Shaping an antibody Fv against a bacterial nuclease

The target is a bacterial nuclease, or possibly one domain of it. Its sequence is: MREKQIEQKLVKEIKKLNGLCLKLTCPGFAGMPDRLILLPTGRIGFVEVKRKGEKPRPIQITRHKLLKSLGFKVYVLDDEKQIKEVIRNILGGDA

The site brings together two helices, a short stretch of strand and loop, and the C-terminal tail. It mixes hydrophobic residues, including Leu17, Leu39, Pro40, Ile87 and Leu91, with basic ones such as Arg43, Lys81, Lys84 and Arg88.

The binder is an antibody Fv, which starts as: VH: QVQLQESGPGLVKPSETLSLTCTVSGFSVSEADWHWVRQAPGKGLEWLGVINFSLNTNYNTPFTSRLTISVDTSKNQFSLKLSSVTAADTAVYYCARDDTFSLDHWGQGTLVTVSS VL: EIVLTQSPDFQSVTPKEKVTITCRASQSVDNPLHWYQQKPDQSPKLLIKHASTLVSGIPSRFSGSGSGTDFTLTINSLEAEDAATYYCQQLLRYPVTFGQGTKLEIK

A model of the two together, with the target as the first chain:
Amino acid sequence: MREKQIEQKLVKEIKKLNGLCLKLTCPGFAGMPDRLILLPTGRIGFVEVKRKGEKPRPIQITRHKLLKSLGFKVYVLDDEKQIKEVIRNILGGDA
Amino acid sequence: QVQLQESGPGLVKPSETLSLTCTVSGFSVSEADWHWVRQAPGKGLEWLGVINFSLNTNYNTPFTSRLTISVDTSKNQFSLKLSSVTAADTAVYYCARDDTFSLDHWGQGTLVTVSS
Amino acid sequence: EIVLTQSPDFQSVTPKEKVTITCRASQSVDNPLHWYQQKPDQSPKLLIKHASTLVSGIPSRFSGSGSGTDFTLTINSLEAEDAATYYCQQLLRYPVTFGQGTKLEIK
Repeated sequence: MREKQIEQKLVKEIKKLNGLCLKLTCPGFAGMPDRLILLPTGRIGFVEVKRKGEKPRPIQITRHKLLKSLGFKVYVLDDEKQIKEVIRNILGGDA
Repeated sequence: QVQLQESGPGLVKPSETLSLTCTVSGFSVSEADWHWVRQAPGKGLEWLGVINFSLNTNYNTPFTSRLTISVDTSKNQFSLKLSSVTAADTAVYYCARDDTFSLDHWGQGTLVTVSS
Repeated sequence: EIVLTQSPDFQSVTPKEKVTITCRASQSVDNPLHWYQQKPDQSPKLLIKHASTLVSGIPSRFSGSGSGTDFTLTINSLEAEDAATYYCQQLLRYPVTFGQGTKLEIK
């Protein structure tokens, strides 16, 4: 599964829910997740998209831990089958 | 135009297994999540369970030991089996599509009566 | 489990009047709160998805609003064909739950 295909599916699914799936770029702060997800009503999550079976780089792991320590939801997505569960978790549903 | 149609026996004996099939047309069964919902005569809607496109299931608590939902991609169908039925399982049974966290298409419903 | 409580249980309404039905959730339900119409001997029909999005082909006299725990279905100018039972439903958390229903009748 190519990373781009998974990412495109994620963007499409978020748009269907009246949300925004923004490409996140943070100059000077390497390793931030690829996507910032904004959903009604005021729900926020970060998603790192990877090829199937690929793991986050060490700097990304460090950033994911930092974001979680601040109380934010962070997910690694390497299979499109995970997309609906990730969205449900950001909305505050069952994990 | 997506269409769903339930089929199966309308009469089932107590203690036996209720078995229903939902035939999907105009849409691939592998591209959505699929729910079963029932309605006892004169009562409200009761959710039974779901099977997602990765074939993982979630069943409503009272049914976890008796309910099986499955998919047959070659026939574009998904199915319900409810074992050890009693008169309390008499209801109209609906299949429904979940494409985007909403049940946007429903079958016409089929009445199943549990009686000796 | 998220319990959805509708109000009223029953309402008798004159054609052309505005009808309001409420749904209160026992826990916050963000986006996946939906409204269905069910006429006698028919399957439920999705009217409003995600609290406020009108489904294609549904008359514009229907609208939905609300967030969190409090949601409203509005029929701005009731027509005779709108006599039915209306259900709210959440799909955020398993088990999926429905409100108890609101029956509308025409005077």

All structures and outcomes here are computed, and none comes from a binding measurement. Binder residues are marked VH or VL and numbered sequentially along each chain; unmarked residues belong to the target. Each variant is made from the best design so far, called the parent, and compared with it.

Variant 1 changes VL Ser28 to Asp, VL Asn31 to Asp, VL Leu91 to Ile and VL Tyr94 to Arg. In the parent, VL Ser28 has no steady contact, VL Asn31 hydrogen-bonds to the Leu17 backbone, and both VL Tyr94 and the VL Leu91 backbone bond to Arg88. Is this set deleterious to binding?

Prediction: Yes, deleterious, and the parent stays. The variant cannot be placed reliably on the target, and no single change can be blamed.

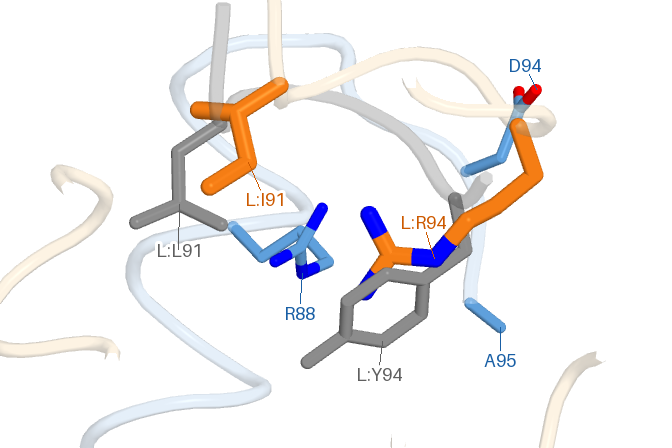
VL Tyr94 to Arg and VL Leu91 to Ile, with old side chains gray, new ones orange, and target Arg88, Asp94 and Ala95 blue. Each close-up shows one of several predicted models, with close polar atoms joined by dashes; the discussion ignores those that don't recur across predictions.

Variant 2 changes VL Pro32, which grazes the target's Leu91, to Gly. Gain, loss, or no real change in binding?

Prediction: Loss. No dependable binding geometry emerges. Proline restricts the backbone while glycine frees it, so CDR-L1 may hold its shape less well.

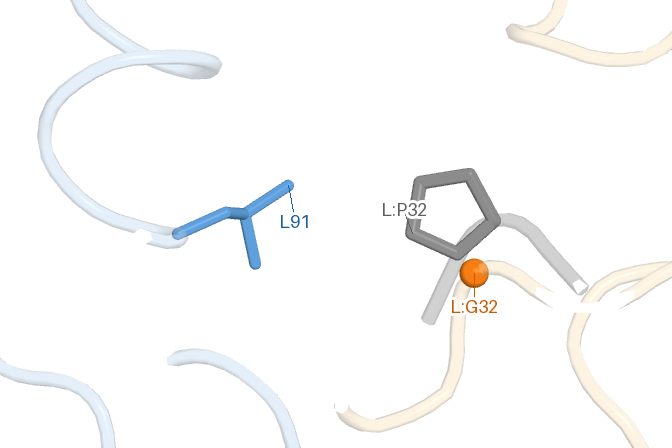
VL Pro32 to Gly, overlaid on the parent's pose beside target Leu91.

Variant 3 changes VL Leu91, whose backbone hydrogen-bonds to Arg88, to Asn. What would happen to binding?

Prediction: It would likely improve, and this becomes the parent. The same backbone bond persists, so the contacts do not explain the gain.

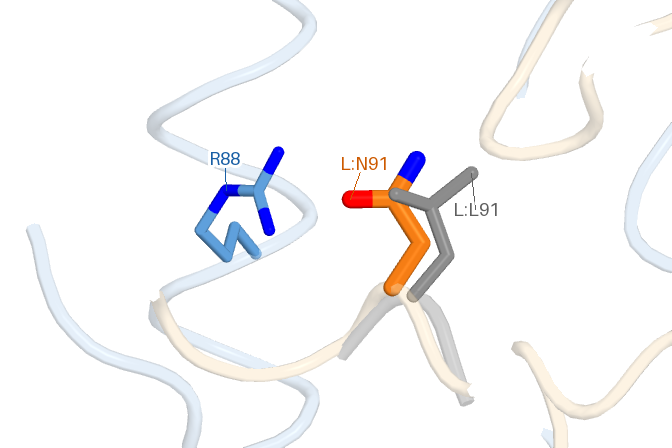
VL Leu91 to Asn, with target Arg88.

Variant 4 changes VH Asp98 to Asn, VL Asn31 to Gln, VL Asn91 to Gln and VL Arg93 to Tyr. The first three old residues contact Lys84, Leu17 and Arg88 respectively, while VL Arg93 engages the tail from Gly92 to Asp94. Does the combination harm binding?

Prediction: Yes, severely. The Fv finds no convincing position on the target. Removing the charges that pair with Lys84 and Asp94 may contribute, but the four effects cannot be separated.

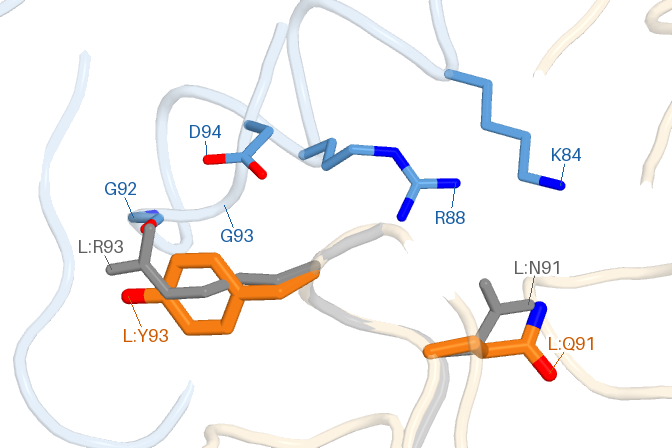
VL Arg93 to Tyr and VL Asn91 to Gln, overlaid on the parent's pose near target Lys84, Arg88, Gly92, Gly93 and Asp94.

VL Asp30 hydrogen-bonds to Thr41 and forms a salt bridge with Arg43. Say variant 5 changes it to Thr. Gain, loss, or no real change?

Prediction: A large gain, which is carried forward. VL Thr30 rests against Arg43 and Leu91 and hydrogen-bonds to the latter's backbone. Close packing by a small neutral residue may be worth more here than a charge pair, which must pay to shed water.

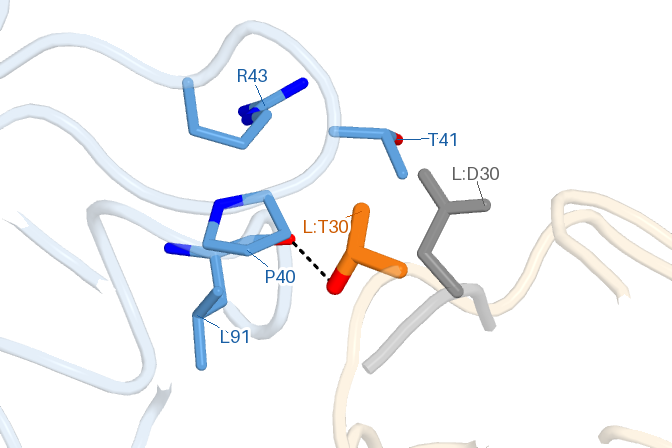
VL Asp30 to Thr, with target Pro40, Thr41, Arg43 and Leu91.

VL Asn31 now only brushes Leu17, Pro40 and Leu91. Suppose variant 6 changes it to Phe. How would binding respond?

Prediction: It would probably weaken. The ring lies against Leu17, Leu39, Pro40 and Leu91, but VL Thr30 loses its Arg43 packing and its hydrogen bond, and VH Phe101 leaves Leu91. In this parent, fitting the ring seems to disturb other contacts.

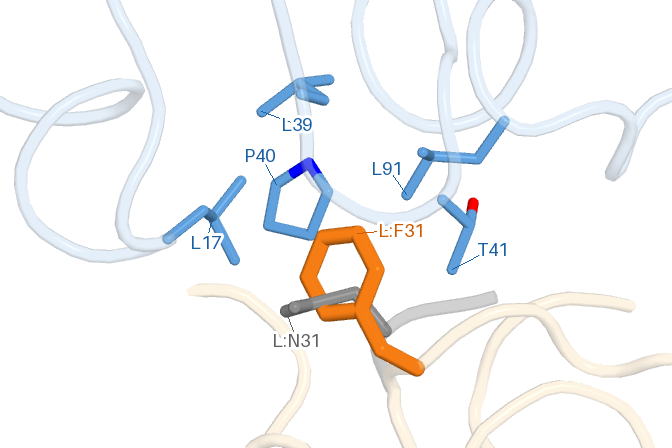
VL Asn31 to Phe, with target Leu17, Leu39, Pro40 and Leu91.

Variant 7 changes VH Thr100, which hydrogen-bonds to Glu13 and touches Lys16 and Leu17, to Ile. Is that deleterious?

Prediction: Yes, strongly. Isoleucine touches Glu13, Leu17 and Lys84 but cannot supply the hydrogen bond, and VL contacts with Arg43 and Gly92 disappear. Its extra bulk, branched close to the backbone, may shift how the Fv sits.

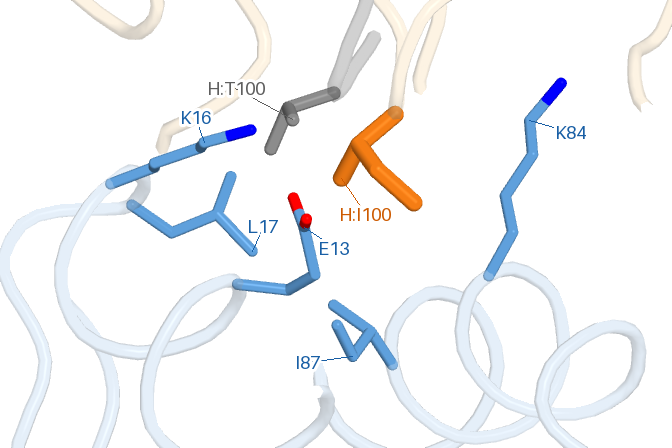
VH Thr100 to Ile, with target Glu13, Lys16, Leu17 and Lys84.

VH Phe53 lies against Glu80 and Lys81. Say variant 8 changes it to Ile. Does binding gain, lose or hold steady?

Prediction: It gains, giving a new parent. VH Ile53 touches only Lys81, and VH Asp33 now sits near the like-charged Glu85. Despite that, a smaller side chain may suit this charged patch better than an aromatic ring.

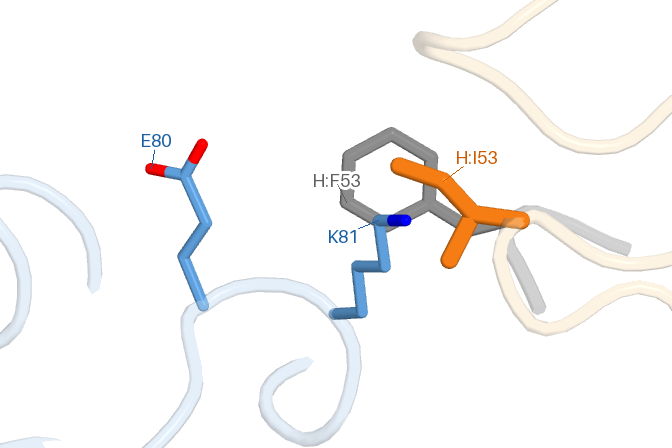
VH Phe53 to Ile, with target Glu80 and Lys81.

Variant 9 changes VL Thr30, which touches Arg43 and Leu91 and bonds to the latter's backbone, to Glu. What would happen to binding?

Prediction: It would probably weaken. Glutamate keeps the packing, bonds to Thr41 and pairs with Arg43, but the Leu91 hydrogen bond goes, as does VH packing against Lys84 and Leu91. The new polar contacts apparently fail to repay those losses.

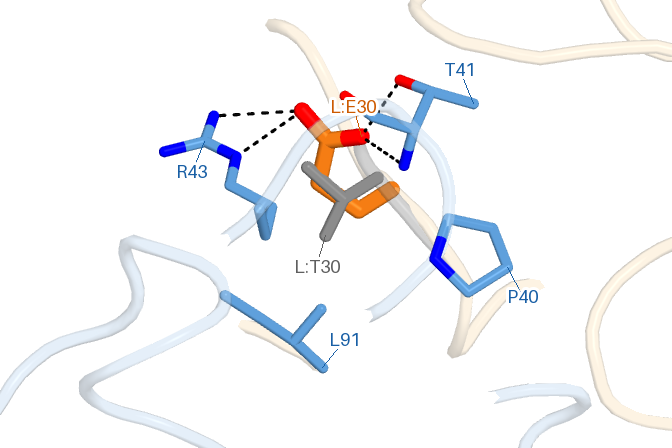
VL Thr30 to Glu, with target Pro40, Thr41, Arg43 and Leu91.

Variant 10 changes VH Thr100 to Leu, VL Ser28 to His, VL Asn31 to Phe and VL Pro32 to Ile. Beforehand, VH Thr100 contacts Glu13, Lys16 and Leu17, VL Ser28 has no regular partner, VL Asn31 skims the hydrophobic patch, and VL Pro32 touches Leu91. Is this set deleterious?

Prediction: No, it is advantageous, and all four changes enter the parent. VH Leu100 meets Lys16 and Leu17 without the Glu13 bond, and VL His28 hydrogen-bonds to Arg43. VL Phe31 covers Leu17, Leu39, Pro40 and Leu91, and VL Ile32 also touches Leu91.

Broader hydrophobic coverage may outweigh the lost contacts, among them a salt bridge from VH Asp99 to Lys16. No change earns the credit alone, but VL Phe31 fares poorly by itself in variant 6, so its surroundings probably matter.

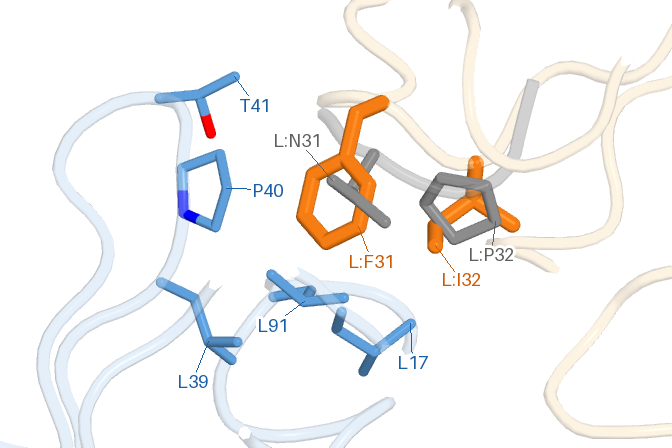
VL Asn31 to Phe and VL Pro32 to Ile, with target Leu17, Leu39, Pro40 and Leu91.

VL Tyr94 leans on Arg88 and hydrogen-bonds to it. Say variant 11 changes this tyrosine to Glu. Gain, loss, or no real change?

Prediction: No real change, so the parent stays. A salt bridge to Arg88 replaces the tyrosine's contacts, apparently an even trade.

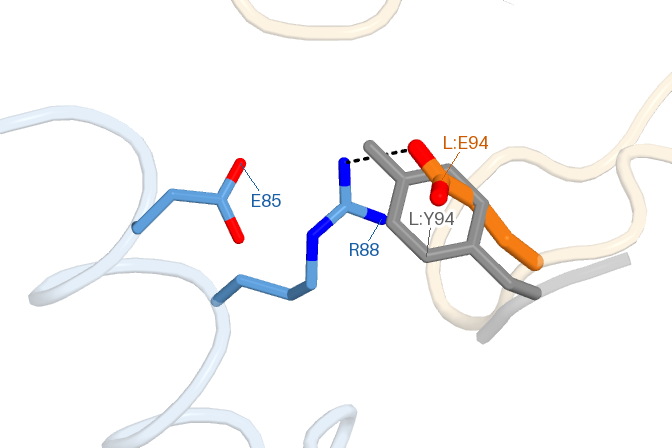
VL Tyr94 to Glu, with target Glu85 and Arg88.

VH Asp98 forms a salt bridge with Lys84. Suppose variant 12 changes it to Trp. What would happen to binding?

Prediction: It would probably weaken greatly. Tryptophan rests against Lys84 but cannot balance its charge, and VH Phe101 loses contact with that lysine. Although some contacts form elsewhere, this spot seems to need a small acidic side chain.

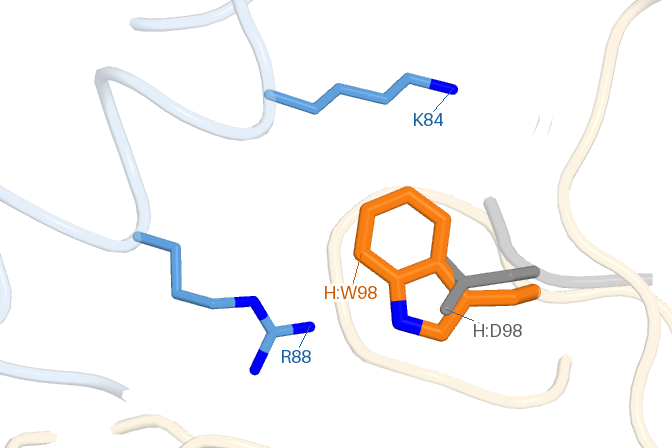
VH Asp98 to Trp, with target Lys84 and Arg88.

Variant 13 changes VH Ile53, which touches Lys81, to Thr. Does this harm binding?

Prediction: No, it is neutral, and isoleucine stays. Threonine keeps the Lys81 contact, suggesting that modest size matters more here than hydrophobicity.

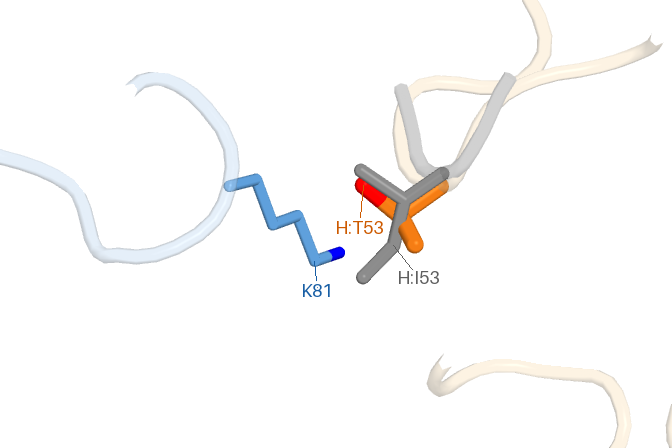
VH Ile53 to Thr, with target Lys81.

VH Phe101 nestles against Lys84, Ile87 and Arg88. Say variant 14 changes it to Lys. Gain, loss, or no real change?

Prediction: A large loss. The lysine reaches instead to Leu91 and the Ala95 backbone. VL gains hydrogen bonds, but VH loses its Lys81 contact and the bridge from VH Asp98 to Lys84. A positive charge is probably unwelcome between two basic residues, whose hydrocarbon stems can accommodate a ring.

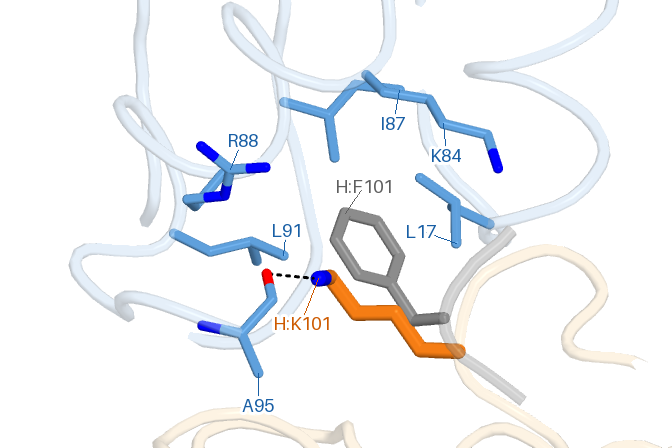
VH Phe101 to Lys, with target Lys84, Ile87, Arg88, Leu91 and Ala95.

Variant 15 changes VH Asp33 to Ala, VL Phe31 to Tyr, VL His50 to Val and VL Arg93 to Gln. In that order, the old residues pair with Lys84, cover the hydrophobic patch, touch Leu17, and engage Gly92 and Gly93. How would binding respond?

Prediction: It would probably weaken. VH Ala33 and VL Val50 scarcely reach the target, and VL Gln93 lacks the Gly92 hydrogen bond. VL Tyr31 bonds to the Leu17 backbone but leaves Leu39. Several losses may add up, though none is isolated.

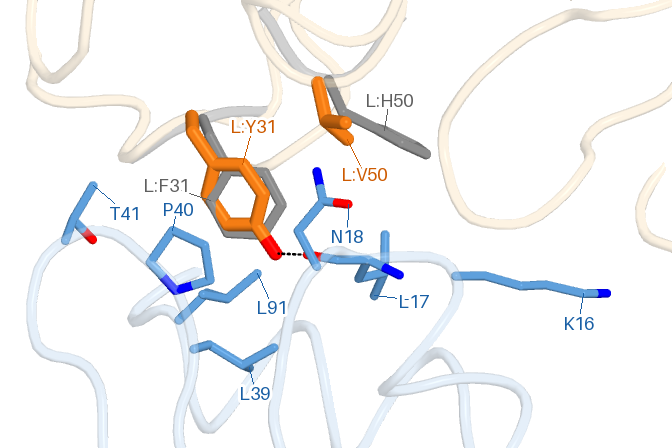
VL Phe31 to Tyr and VL His50 to Val, with target Leu17, Asn18, Leu39, Pro40, Thr41 and Leu91.

Variant 16 changes VL Tyr94, still packed against and bonded to Arg88, to Arg. Is that deleterious?

Prediction: No, it is neutral, and tyrosine stays. The new arginine touches Arg88 and forms a salt bridge with Glu85, so repulsion and attraction may roughly cancel.

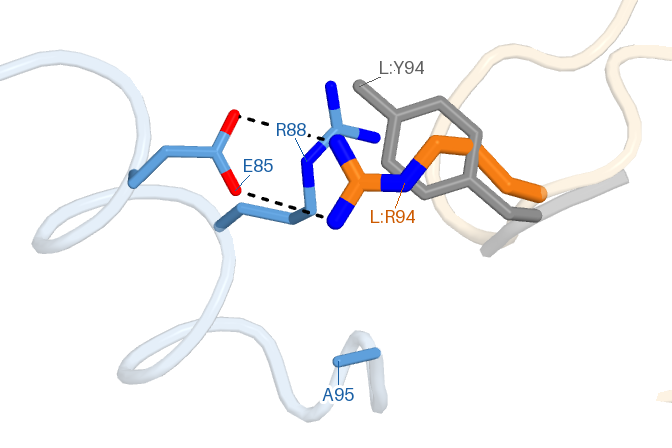
VL Tyr94 to Arg, with target Glu85, Arg88 and Ala95.

VL Thr30 now sits against Thr41, Arg43 and Leu91. Say variant 17 changes it to Glu in this parent. Gain, loss, or no real change?

Prediction: No real change, and threonine stays. Glutamate keeps the packing, bonds to Thr41 and pairs with Arg43, while VL His28 loses its Arg43 bond. Unlike in variant 9, threonine has no bond to the Leu91 backbone to give up, which may explain the milder result.

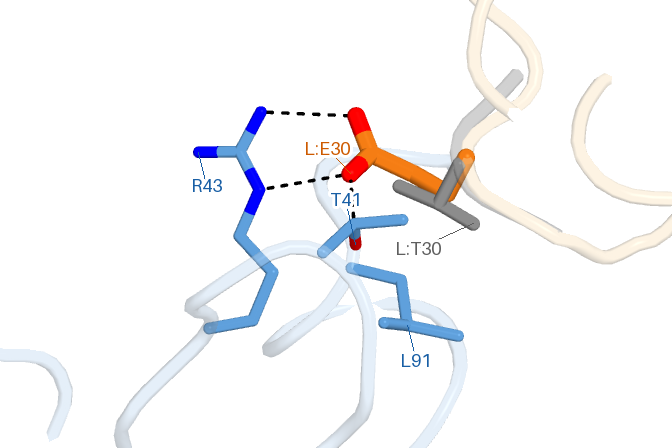
VL Thr30 to Glu, with target Thr41, Arg43 and Leu91.

Suppose variant 18 changes VL Thr30, with those same three neighbours, to Tyr. What would happen to binding?

Prediction: It would probably weaken. Tyrosine touches all three, but the bond from VL His28 to Arg43 disappears. The ring may crowd that contact out without offering a salt bridge in return.

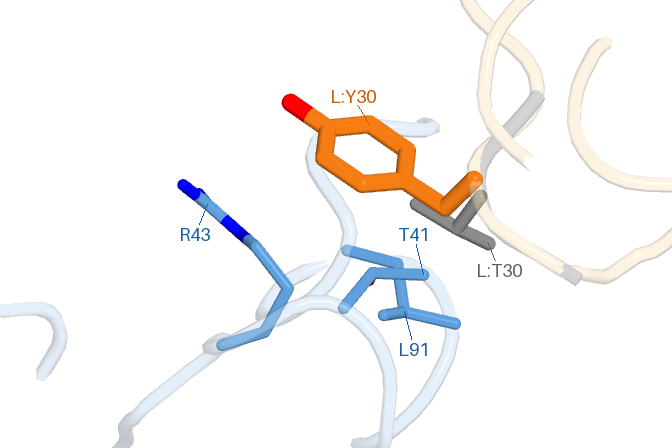
VL Thr30 to Tyr, with target Thr41, Arg43 and Leu91.

The best design overall is variant 10, predicted to bind far better than the start, with a confidently modelled interface. In VH it carries Phe53 to Ile and Thr100 to Leu. In VL it carries Ser28 to His, Asp30 to Thr, Asn31 to Phe, Pro32 to Ile and Leu91 to Asn. Its sequence is: VH: QVQLQESGPGLVKPSETLSLTCTVSGFSVSEADWHWVRQAPGKGLEWLGVINISLNTNYNTPFTSRLTISVDTSKNQFSLKLSSVTAADTAVYYCARDDLFSLDHWGQGTLVTVSS VL: EIVLTQSPDFQSVTPKEKVTITCRASQHVTFILHWYQQKPDQSPKLLIKHASTLVSGIPSRFSGSGSGTDFTLTINSLEAEDAATYYCQQNLRYPVTFGQGTKLEIK

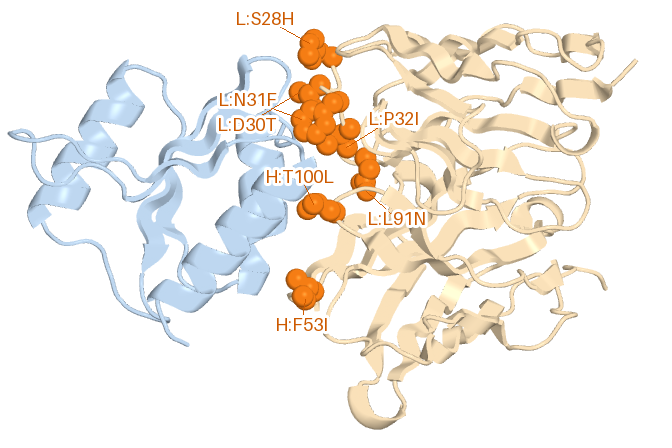
The final complex, with the target pale blue, the binder pale orange, and side chains that differ from the start as orange spheres.

Along the target's basic helix, the predictions favor acidic partners for Lys84, at VH Asp98 and perhaps VH Asp33, beside a nonpolar ring at VH Phe101. Lys81 suits a modest side chain, Ile or Thr, at VH position 53. Arg88 is held partly by the CDR-L3 backbone, where Asn is preferred to Leu at VL position 91, while VL position 94 accepts Tyr, Glu or Arg.

Around the target's Leu17 and Leu91, the predictions favor compact VL Thr30 and hydrophobic cover from VL Phe31, VL Ile32 and VH Leu100, with VL His28 reaching Arg43. Those last four are supported only as a group. The changes to avoid are a bulky neutral residue at VH position 98, a positive charge at VH position 101, Ile at VH position 100, Gly at VL position 32, and Asp or Tyr at VL position 30.